# Shaping a minibinder against a Gimesia tetratricopeptide repeat protein

The surface covered by this binder is a patch of aromatic and aliphatic side chains on neighboring helices, bordered by loops that carry charged and polar groups. It belongs to a tetratricopeptide repeat protein from Gimesia.

Target sequence: MSTIQDELDRGIALCEAVWRDMSLYEKNYLEAIECFHKVLNLDPLNADALINLGAALSDLGNHQEALKYYHRAEEAGSVDRNLFFNIGVAMMNIDQFTRQEAPKYFQLAADKEPSKKTREAYFDPQAH

Starting minibinder, 75 residues: MKDSDSLSGVPELRKDKKAIEKLIDAAENDPEETKKLVVEIFDKYEVPYSIFDLFMETENVEVALLMLKALFKVR

Computed backbone of the complex, before any changes:
Amino acid sequence: MSTIQDELDRGIALCEAVWRDMSLYEKNYLEAIECFHKVLNLDPLNADALINLGAALSDLGNHQEALKYYHRAEEAGSVDRNLFFNIGVAMMNIDQFTRQEAPKYFQLAADKEPSKKTREAYFDPQAH
Amino acid sequence: MKDSDSLSGVPELRKDKKAIEKLIDAAENDPEETKKLVVEIFDKYEVPYSIFDLFMETENVEVALLMLKALFKVR
């Protein structure tokens, strides 16, 4: 059985490979989501998994669903820089009213040190 | 700029490397030049007013840079 860290690392690597090869977009993000779910099956409050799962969903265009996982990470006590950055990205992509809330989350992100265990979500109306 | 939610102009803006470089450089060095460039560039690419307003209402340089990063997918 892979460790929690092994599954986190594998999920992150799957996502990062898309940056180098866009043909992997849908396949790799779906596999990464499975990796992060395996972590959550073992540790349901793992903030790194919640944040990275949300980022993968956001990169696929599922911004509303991503926010649900980000809010669970907030409830678990995370103050990770990328948590707040990713909330801002998701809010910018939902509608004109929701995106007005994004700057306060970018402000929260700006106050934090860089994250080592989480990915930044992309702003993606047309990634592919 | 337009009054809809559509982000349809953003992909074309992302291809304009010169515009992106100007905005990033201005955001790091000159908040007032940043606002002028946002007006010029977002109008050219018909970016929604709701995005434009975020940049015009932001006084914090680091927040502006994070929003540019989010909009342009720059690392």
């Amino acid at each position: 059985m892979s460790t929690i860290q092994d599954e986190l690392d594998r999920g992150i690597a799957l996502c990062e490979a898309v940056w180098r090869d866009m043909s992997l977009y849908e396949k790799n993000y779906l596999e990464a989501i499975e990796c992060f779910h395996k972590v959550l099956n073992l540790d349901p409050l793992n903030a790194d998994a919640l944040i990275n799962l949300g980022a993968a969903l956001s990169d696929l265009g599922n911004h509303q669903e991503a926010l649900k996982y980000y809010h669970r990470a907030e409830e678990a006590g995370s103050v990770d820089r990328n948590l707040f950055f990713n909330i801002g990205v998701a809010m910018m992509n939902i509608d004109q009213f929701t995106r007005q809330e994004a700057p306060k989350y970018f402000q929260l992100a700006a106050d934090k040190e860089p994250s080592k265990k989480t990915r930044e979500a992309y702003f993606d109306p047309q990634a592919h | 700029m337009k009054d809809s939610d559509s982000l349809s102009g953003v992909p074309e803006l992302r291809k304009d490397k010169k515009a992106i470089e100007k905005l990033i450089d201005a955001a790091e060095n000159d908040p007032e030049e940043t606002k002028k460039l946002v007006v010029e560039i977002f109008d050219k690419y018909e970016v929604p007013y709701s995005i434009f307003d975020l940049f015009m209402e932001t006084e914090n340089v680091e927040v502006a840079l994070l929003m540019l990063k989010a909009l342009f997918k720059v690392r």

All structures and binding effects described here are predictions, and none has been measured. Each candidate adds mutations to the parent sequence, meaning the best design so far, and is compared with it. Mutations always refer to the binder.

## 1. L66F and R75A

The predicted effect of L66F with R75A is unfavorable for binding. In binder helix 5, Leu66 rests against target Phe85, Phe106 and Ala110; phenylalanine keeps these partners and also reaches Arg81 and Ala109. At the binder's tail, alanine gives up the contact with target Trp19, while removing a positive charge near target Arg119. The wider reach at position 66 brings no net benefit in this pairing, and the parent sequence stands.

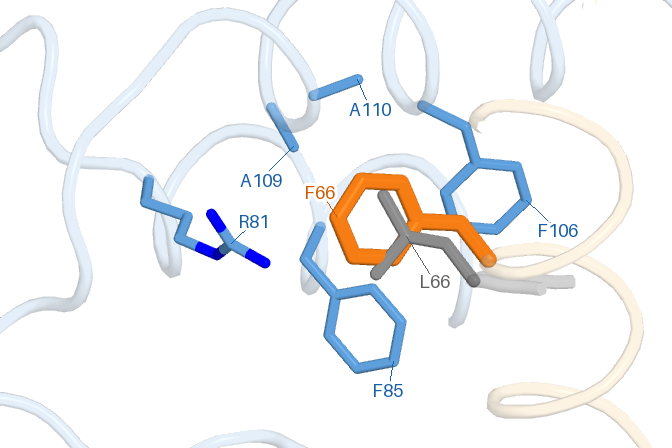
L66F beside target Arg81, Phe85, Phe106, Ala109 and Ala110, with the old side chain gray, the new one orange and target residues blue. The close-ups each come from a single predicted structure, whose polar contacts are dashed; the description keeps to bonds found in a majority of the models.

## 2. I51Q and L54M

This candidate models I51Q with L54M, and the pair appears to impair binding severely. Both sit in binder helix 4. Gln51 still meets target Arg99, while Met54 keeps target Met92 and Pro103 but loses Gln100. The binder's N-terminal loop also lets go of target Asp95, Phe123 and Pro125, suggesting that changes in this helix can disturb distant contacts. Neither mutation is kept.

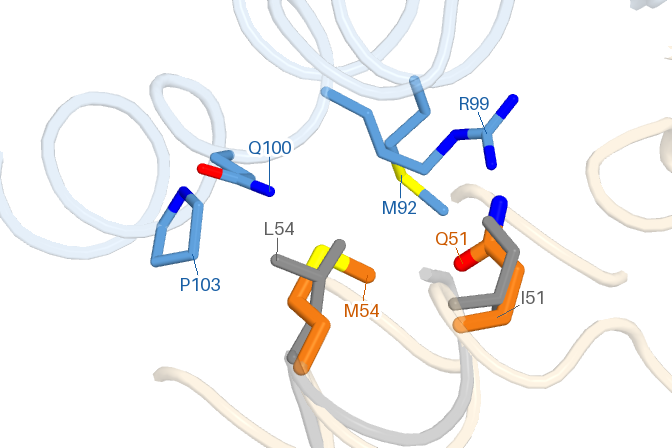
L54M and I51Q with target Met92, Arg99, Gln100 and Pro103.

## 3. L54Y and M67L

In the presence of L54Y and M67L, predicted binding is diminished. Of leucine's target partners, Tyr54 retains only Pro103, while Leu67 in binder helix 5 keeps target Phe106 and adds Met92. The binder shifts, and its Asp5 loses a hydrogen bond to the target Gln96 backbone. The tyrosine ring may be too bulky for the original fit. The parent sequence stays.

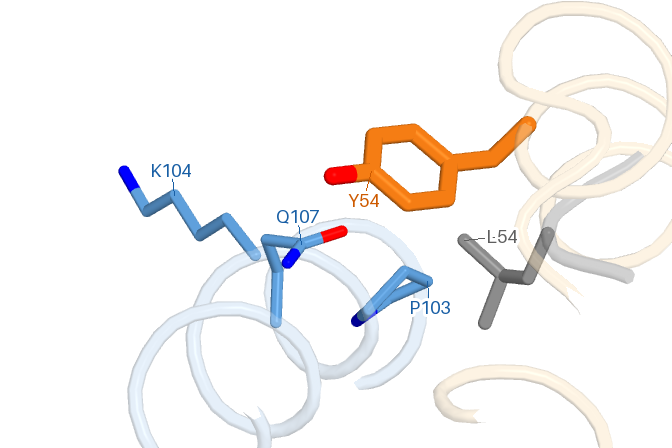
L54Y with target Pro103, Lys104 and Gln107, the old binder overlaid on the new pose.

## 4. E28K and F72V

E28K with F72V seems to enhance computed affinity. Neither position 28 in helix 2 nor position 72 in helix 5 steadily contacts the target, before or after. Elsewhere, binder Met67 gains target Pro103, binder Leu7 leaves target Pro125, and binder Arg14 loses its hydrogen bond to the target Phe123 backbone. These contacts do not readily explain the gain. Both mutations enter the parent sequence.

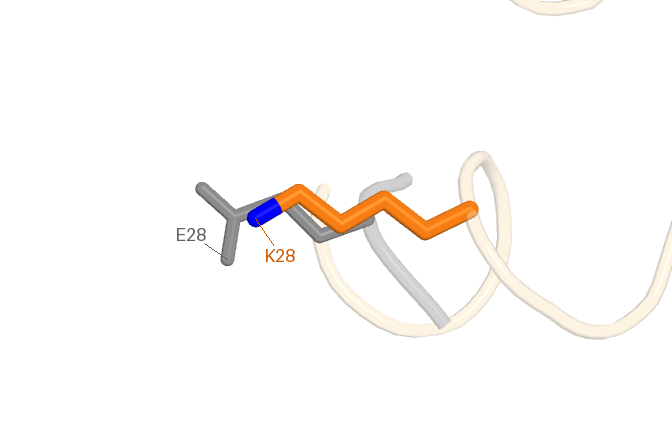
E28K, with no target residue near enough to draw.

## 5. R14E and L71F

For R14E with L71F, the computed effect on binding is strongly unfavorable. In the new parent sequence, Arg14 of helix 1 forms a salt bridge with target Asp124 and touches Ala127, while Leu71 of helix 5 meets target Met92. Glutamate would plausibly repel Asp124, but the candidate cannot be placed reliably on the target, so its contacts are unknown. It is set aside.

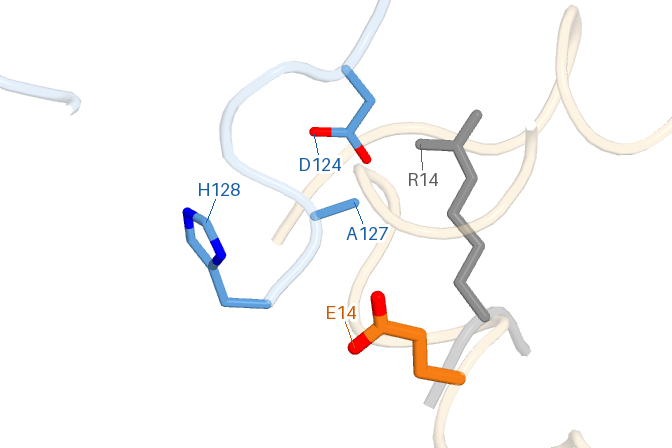
R14E overlaid on the earlier design's pose, with target Asp124, Ala127 and His128.

## 6. L54N and R75D

Modeled together, L54N and R75D appear to weaken binding greatly. Binder Leu54 lies among target Met92, Arg99, Gln100 and Pro103; asparagine keeps Pro103 and hydrogen-bonds to the Arg99 backbone. Binder Asp75 loses target Trp19. A hydrogen bond may be poor compensation for lost nonpolar packing, since polar groups must shed water to form it, though the tail mutation could share the blame. Both are dropped.

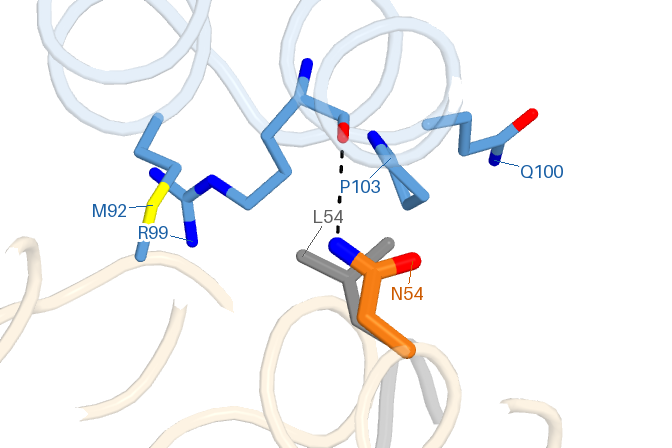
L54N among target Met92, Arg99, Gln100 and Pro103.

## 7. L7I and R14F

With L7I and R14F present, modeled binding is sharply diminished. Leu7, in the binder's N-terminal loop, only grazes target Met92, Asn93 and Arg99, whereas binder Arg14 pairs with target Asp124. Phenylalanine cannot supply that charge, which is a plausible cause, but no trustworthy bound arrangement emerges to confirm it. The parent sequence is unchanged.

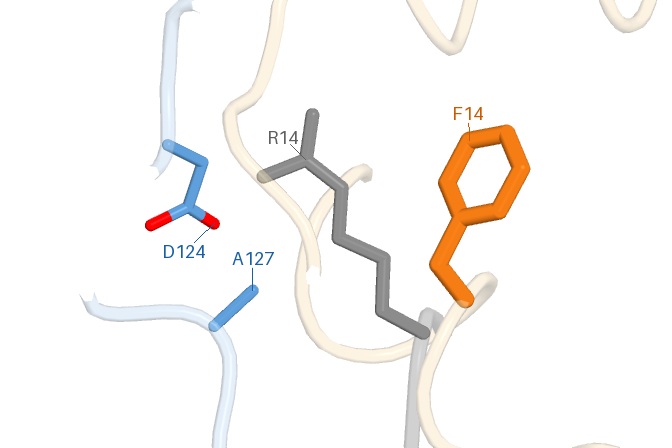
R14F overlaid on the earlier design's pose, with target Asp124 and Ala127.

## 8. R14K and M67V

R14K with M67V seems to diminish predicted affinity. Binder Lys14 remains positive, yet trades target Asp124 and Ala127 for a hydrogen bond to the Phe123 backbone. Binder Val67 keeps target Phe106 but loses Pro103. Although binder Leu7 and Val10 pick up target Pro125, the shorter side chains may lack useful reach. Neither mutation is carried forward.

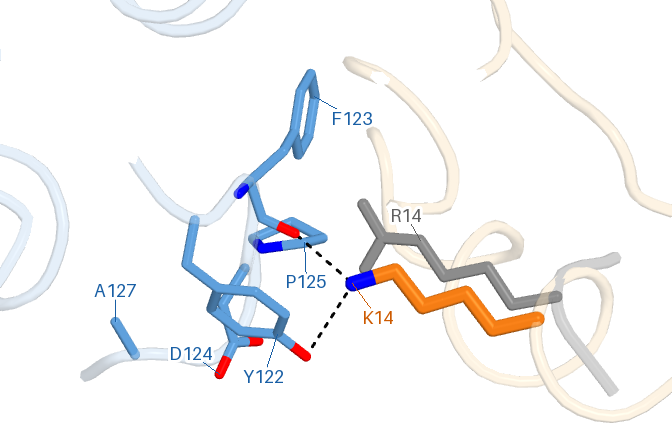
R14K with target Tyr122, Phe123, Asp124, Pro125 and Ala127.

## 9. D5S and R75I

The expected effect of D5S with R75I is unfavorable for binding. Binder Asp5 ties the N-terminal loop to target Asp95 and Gln96, with a hydrogen bond to the Gln96 backbone and a salt bridge to Arg99. Uncharged serine merely brushes this region, and binder Ile75 loses target Trp19. A looser N-terminal attachment probably contributes, and the parent sequence remains.

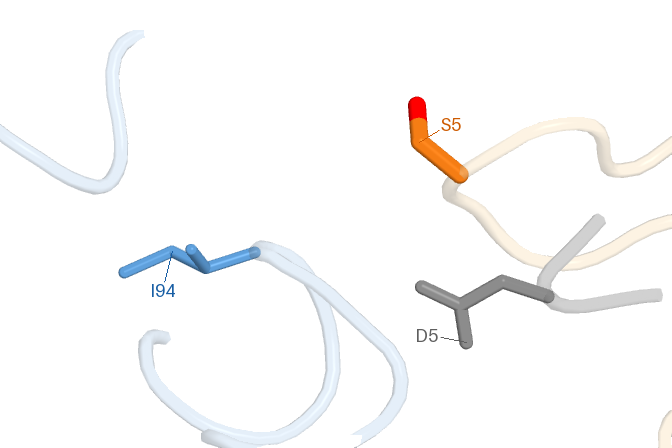
D5S near target Ile94, the old binder overlaid on the new pose.

## 10. R14F and L71V

Here R14F is modeled with L71V, and binding appears badly impaired. Binder Phe14 finds no lasting partner in place of target Asp124 and Ala127, and the shorter Val71 scarcely reaches target Met92. R14F now accompanies a large loss alongside different mutations, which points toward position 14 without isolating it. The candidate is discarded.

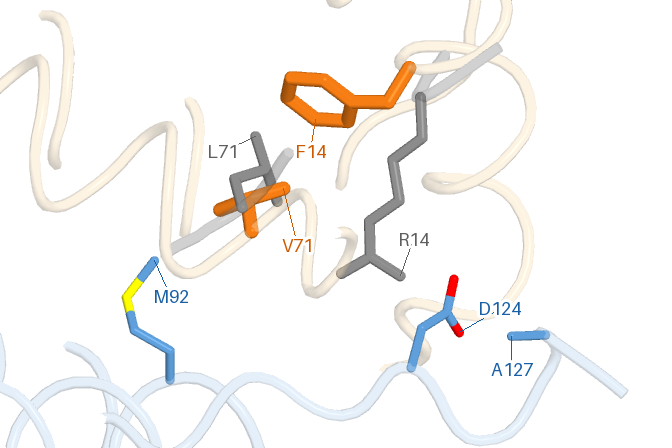
R14F and L71V with target Met92, Asp124 and Ala127.

## 11. L7H and V74D

In the presence of L7H and V74D, computed binding is reduced. Histidine loses the faint target contacts of binder Leu7, and position 74 in the tail has no steady partner in either form. Binder Asp5, however, detaches from target Asp95 and Gln96, so Leu7 may help position the loop they share. Neither mutation is retained.

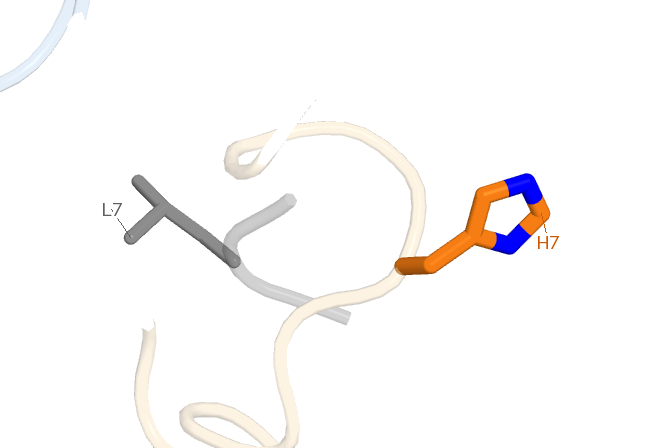
L7H, the old binder overlaid on the new pose, with no target residue near enough to draw.

## 12. E57T and R75H

E57T with R75H seems to leave predicted affinity about intact. Position 57 in helix 4 has no steady target contact either way. Binder His75 loses target Trp19 and only skims Tyr122, while binder Lys73 gains a hydrogen bond to that tyrosine and binder Arg14 reaches target Phe123. The Trp19 contact therefore looks dispensable, at least when others form. The parent sequence is kept.

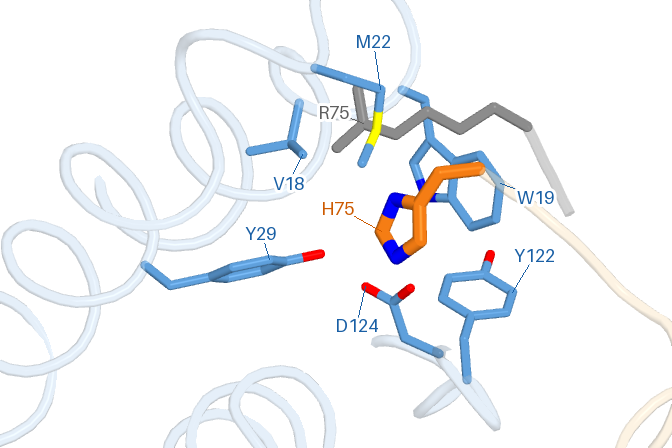
R75H near target Trp19, Met22, Tyr122 and Asp124, the old binder overlaid on the new pose.

## 13. S50M and V63E

For S50M with V63E, the predicted effect on binding is highly unfavorable. Ser50 in binder helix 4 fits against target Gln96 and hydrogen-bonds to Arg99; Val63 in helix 5 lies against target Phe106 and Gln107. Methionine removes a hydroxyl and adds bulk, while glutamate brings a charge to a largely nonpolar site. Either could hurt, but the modeled complex is too uncertain to show how. Both are rejected.

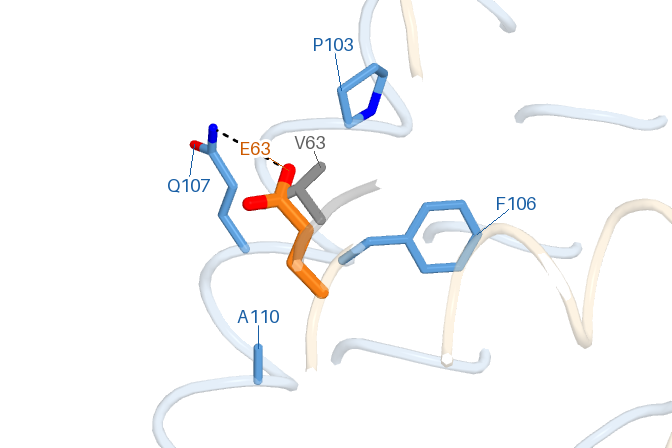
V63E with target Pro103, Phe106, Gln107 and Ala110.

## 14. S50D and A70L

This model combines S50D and A70L, which appear to impair binding heavily. Binder Asp50 makes a salt bridge with target Arg99. In helix 5, Leu70 adds target Val89 and Phe123 to alanine's partners, Phe85 and Phe106. Yet binder Asp5 loses target Asp95 and Gln96. Leucine may crowd a close fit, or Asp50 may compete with Asp5 for the same arginine. The parent sequence stands.

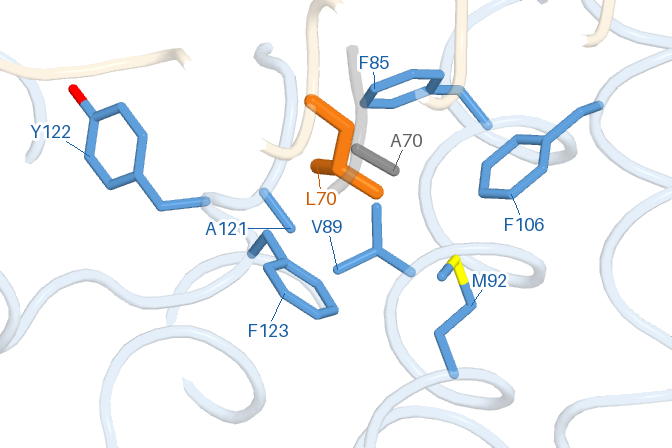
A70L with target Phe85, Val89, Phe106 and Phe123.

## 15. I51E and K73N

With I51E and K73N in place, predicted binding falls steeply. Binder Glu51 replaces nonpolar contact with target Arg99 by a salt bridge. In the tail, Asn73 keeps target Tyr122 and hydrogen-bonds to the backbone of Phe123 and Asp124. The binder shifts, its Glu62 pairing with target Arg81 as its Asp5 leaves target Asp95 and Gln96. The new polar bonds seem to come at the expense of the overall fit, and neither mutation is adopted.

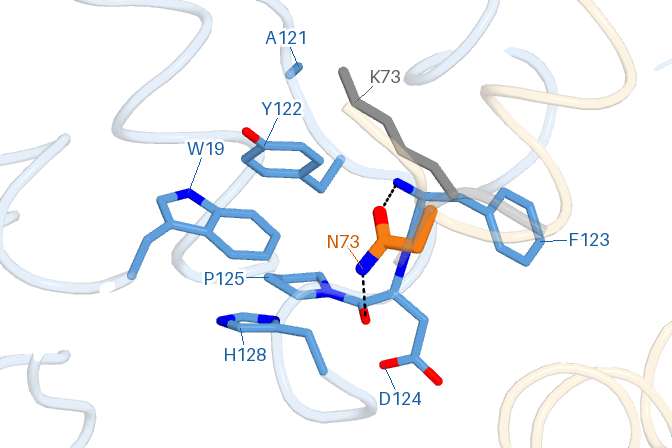
K73N with target Trp19, Tyr122, Phe123 and Asp124.

## 16. D5H and R75E

D5H with R75E seems to diminish computed affinity greatly. Binder His5 loses aspartate's hold on target Asp95, Gln96 and Arg99, and binder Glu75 loses target Trp19. The binder moves, and its Glu62 again pairs with target Arg81. Releasing both ends of the chain together may account for the size of the loss. The parent sequence stays.

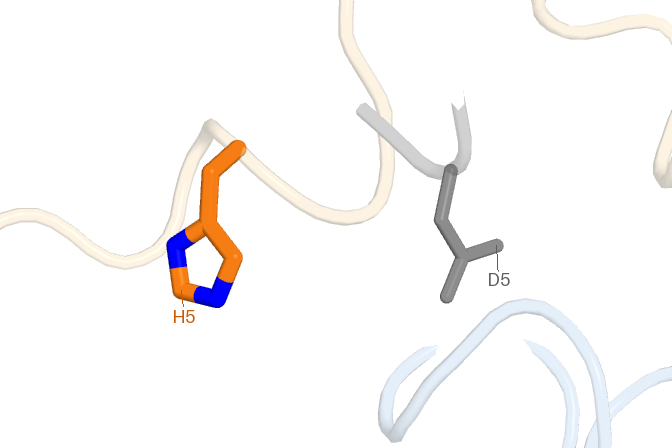
D5H, the old binder overlaid on the new pose, with no target residue near enough to draw.

## 17. R14K and P48F

The modeled effect of R14K with P48F is strongly unfavorable for binding. This time binder Lys14 keeps the salt bridge to target Asp124, though it loses Ala127. Phe48, in the loop before helix 4, gives up proline's slight touch on target Arg99, and binder Asp5 loses target Asp95 and its bond to the Gln96 backbone. Because proline restricts the backbone, its removal may loosen this region. Both mutations are dropped.

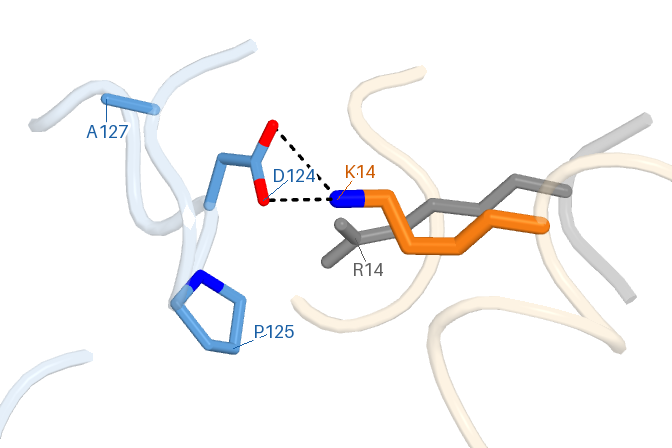
R14K with target Asp124, Pro125 and Ala127.

## 18. V39K and T58E

When V39K and T58E are modeled, they appear to enhance binding. Position 39 in helix 3 has no steady target contact before or after. In the loop following helix 4, Glu58 just brushes target Pro103, where threonine had no lasting partner. So faint a contact hardly explains the gain, which may arise within the binder itself. Both mutations join the parent sequence.

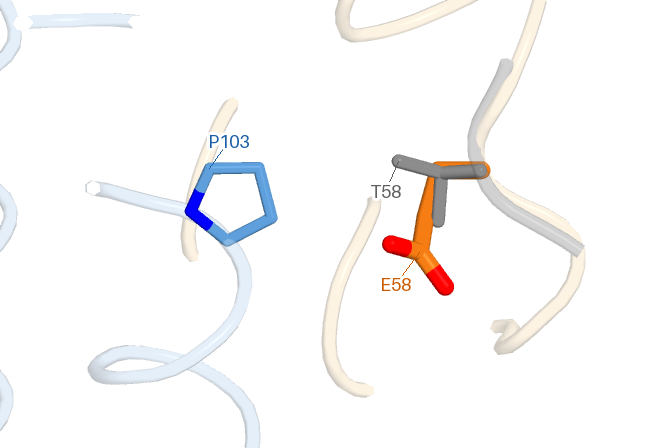
T58E near target Pro103.

## 19. T34L and D53N

In the presence of T34L and D53N, predicted binding is enhanced. Neither position 34 in helix 3 nor position 53 in helix 4 steadily touches the target in either form, but the N-terminal contacts rearrange. Binder Asp3 meets target Gln96, the binder Ser4 backbone bonds to target Arg99, and binder Asp5 exchanges packing against Gln96 for another hydrogen bond. Target Arg99 loses its salt bridge to Asp5 and its contact with binder Leu54. The benefit is presumably indirect, and both mutations are carried forward.

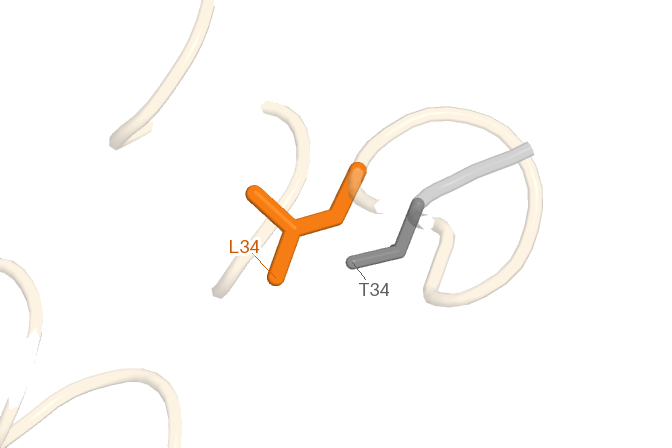
T34L, with no target residue near enough to draw.

## The resulting design

Candidate 19 is the best overall. It carries E28K, T34L, V39K, D53N, T58E and F72V, has a confidently modeled interface, and is predicted to bind far better than the start.

Final sequence: MKDSDSLSGVPELRKDKKAIEKLIDAAKNDPEELKKLVKEIFDKYEVPYSIFNLFMEEENVEVALLMLKALVKVR

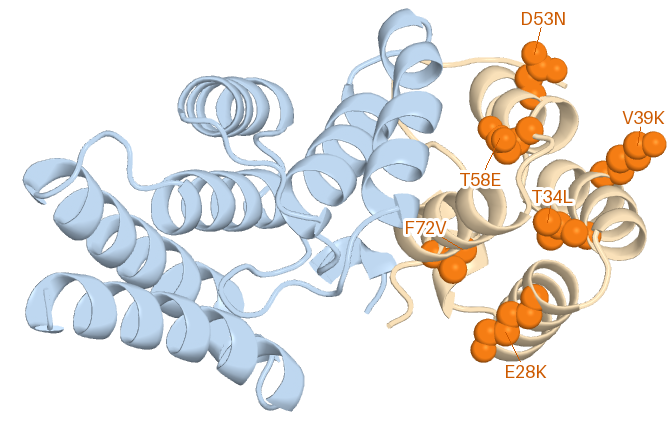
The whole final complex, with the target pale blue, the binder pale orange and side chains that differ from the start as orange spheres.

## What this target wants from a binder

Because mutations come in pairs, preferences at single positions are inferences. At the center, the predictions favor aliphatic binder side chains of the original sizes: Leu54, Val63, Leu66, Met67, a small Ala70 and Leu71. Together these cover target Phe85, Met92, Pro103, Phe106 and Ala110.

Around that center, they favor specific polar partners. Binder Asp5 holds the target loop at Asp95 and Gln96, a small Ser50 and nonpolar Ile51 meet target Arg99, and binder Arg14 pairs with target Asp124. Even lysine at position 14 appears only in candidates predicted to bind less well. Binder Lys73 and Arg75 lie against target Tyr122, with Arg75 also reaching target Trp19 and Glu16 in the final model, although histidine seems tolerable at that position.

The predictions disfavor bulkier or polar residues at the center, acidic residues in the tail, and changes that pull binder Asp5 off its target loop, even when new salt bridges form elsewhere. They favor keeping the contacting side chains and varying positions that touch the target little or not at all, where every retained mutation lies, while leaving possible loop supports such as binder Leu7 and Pro48 in place.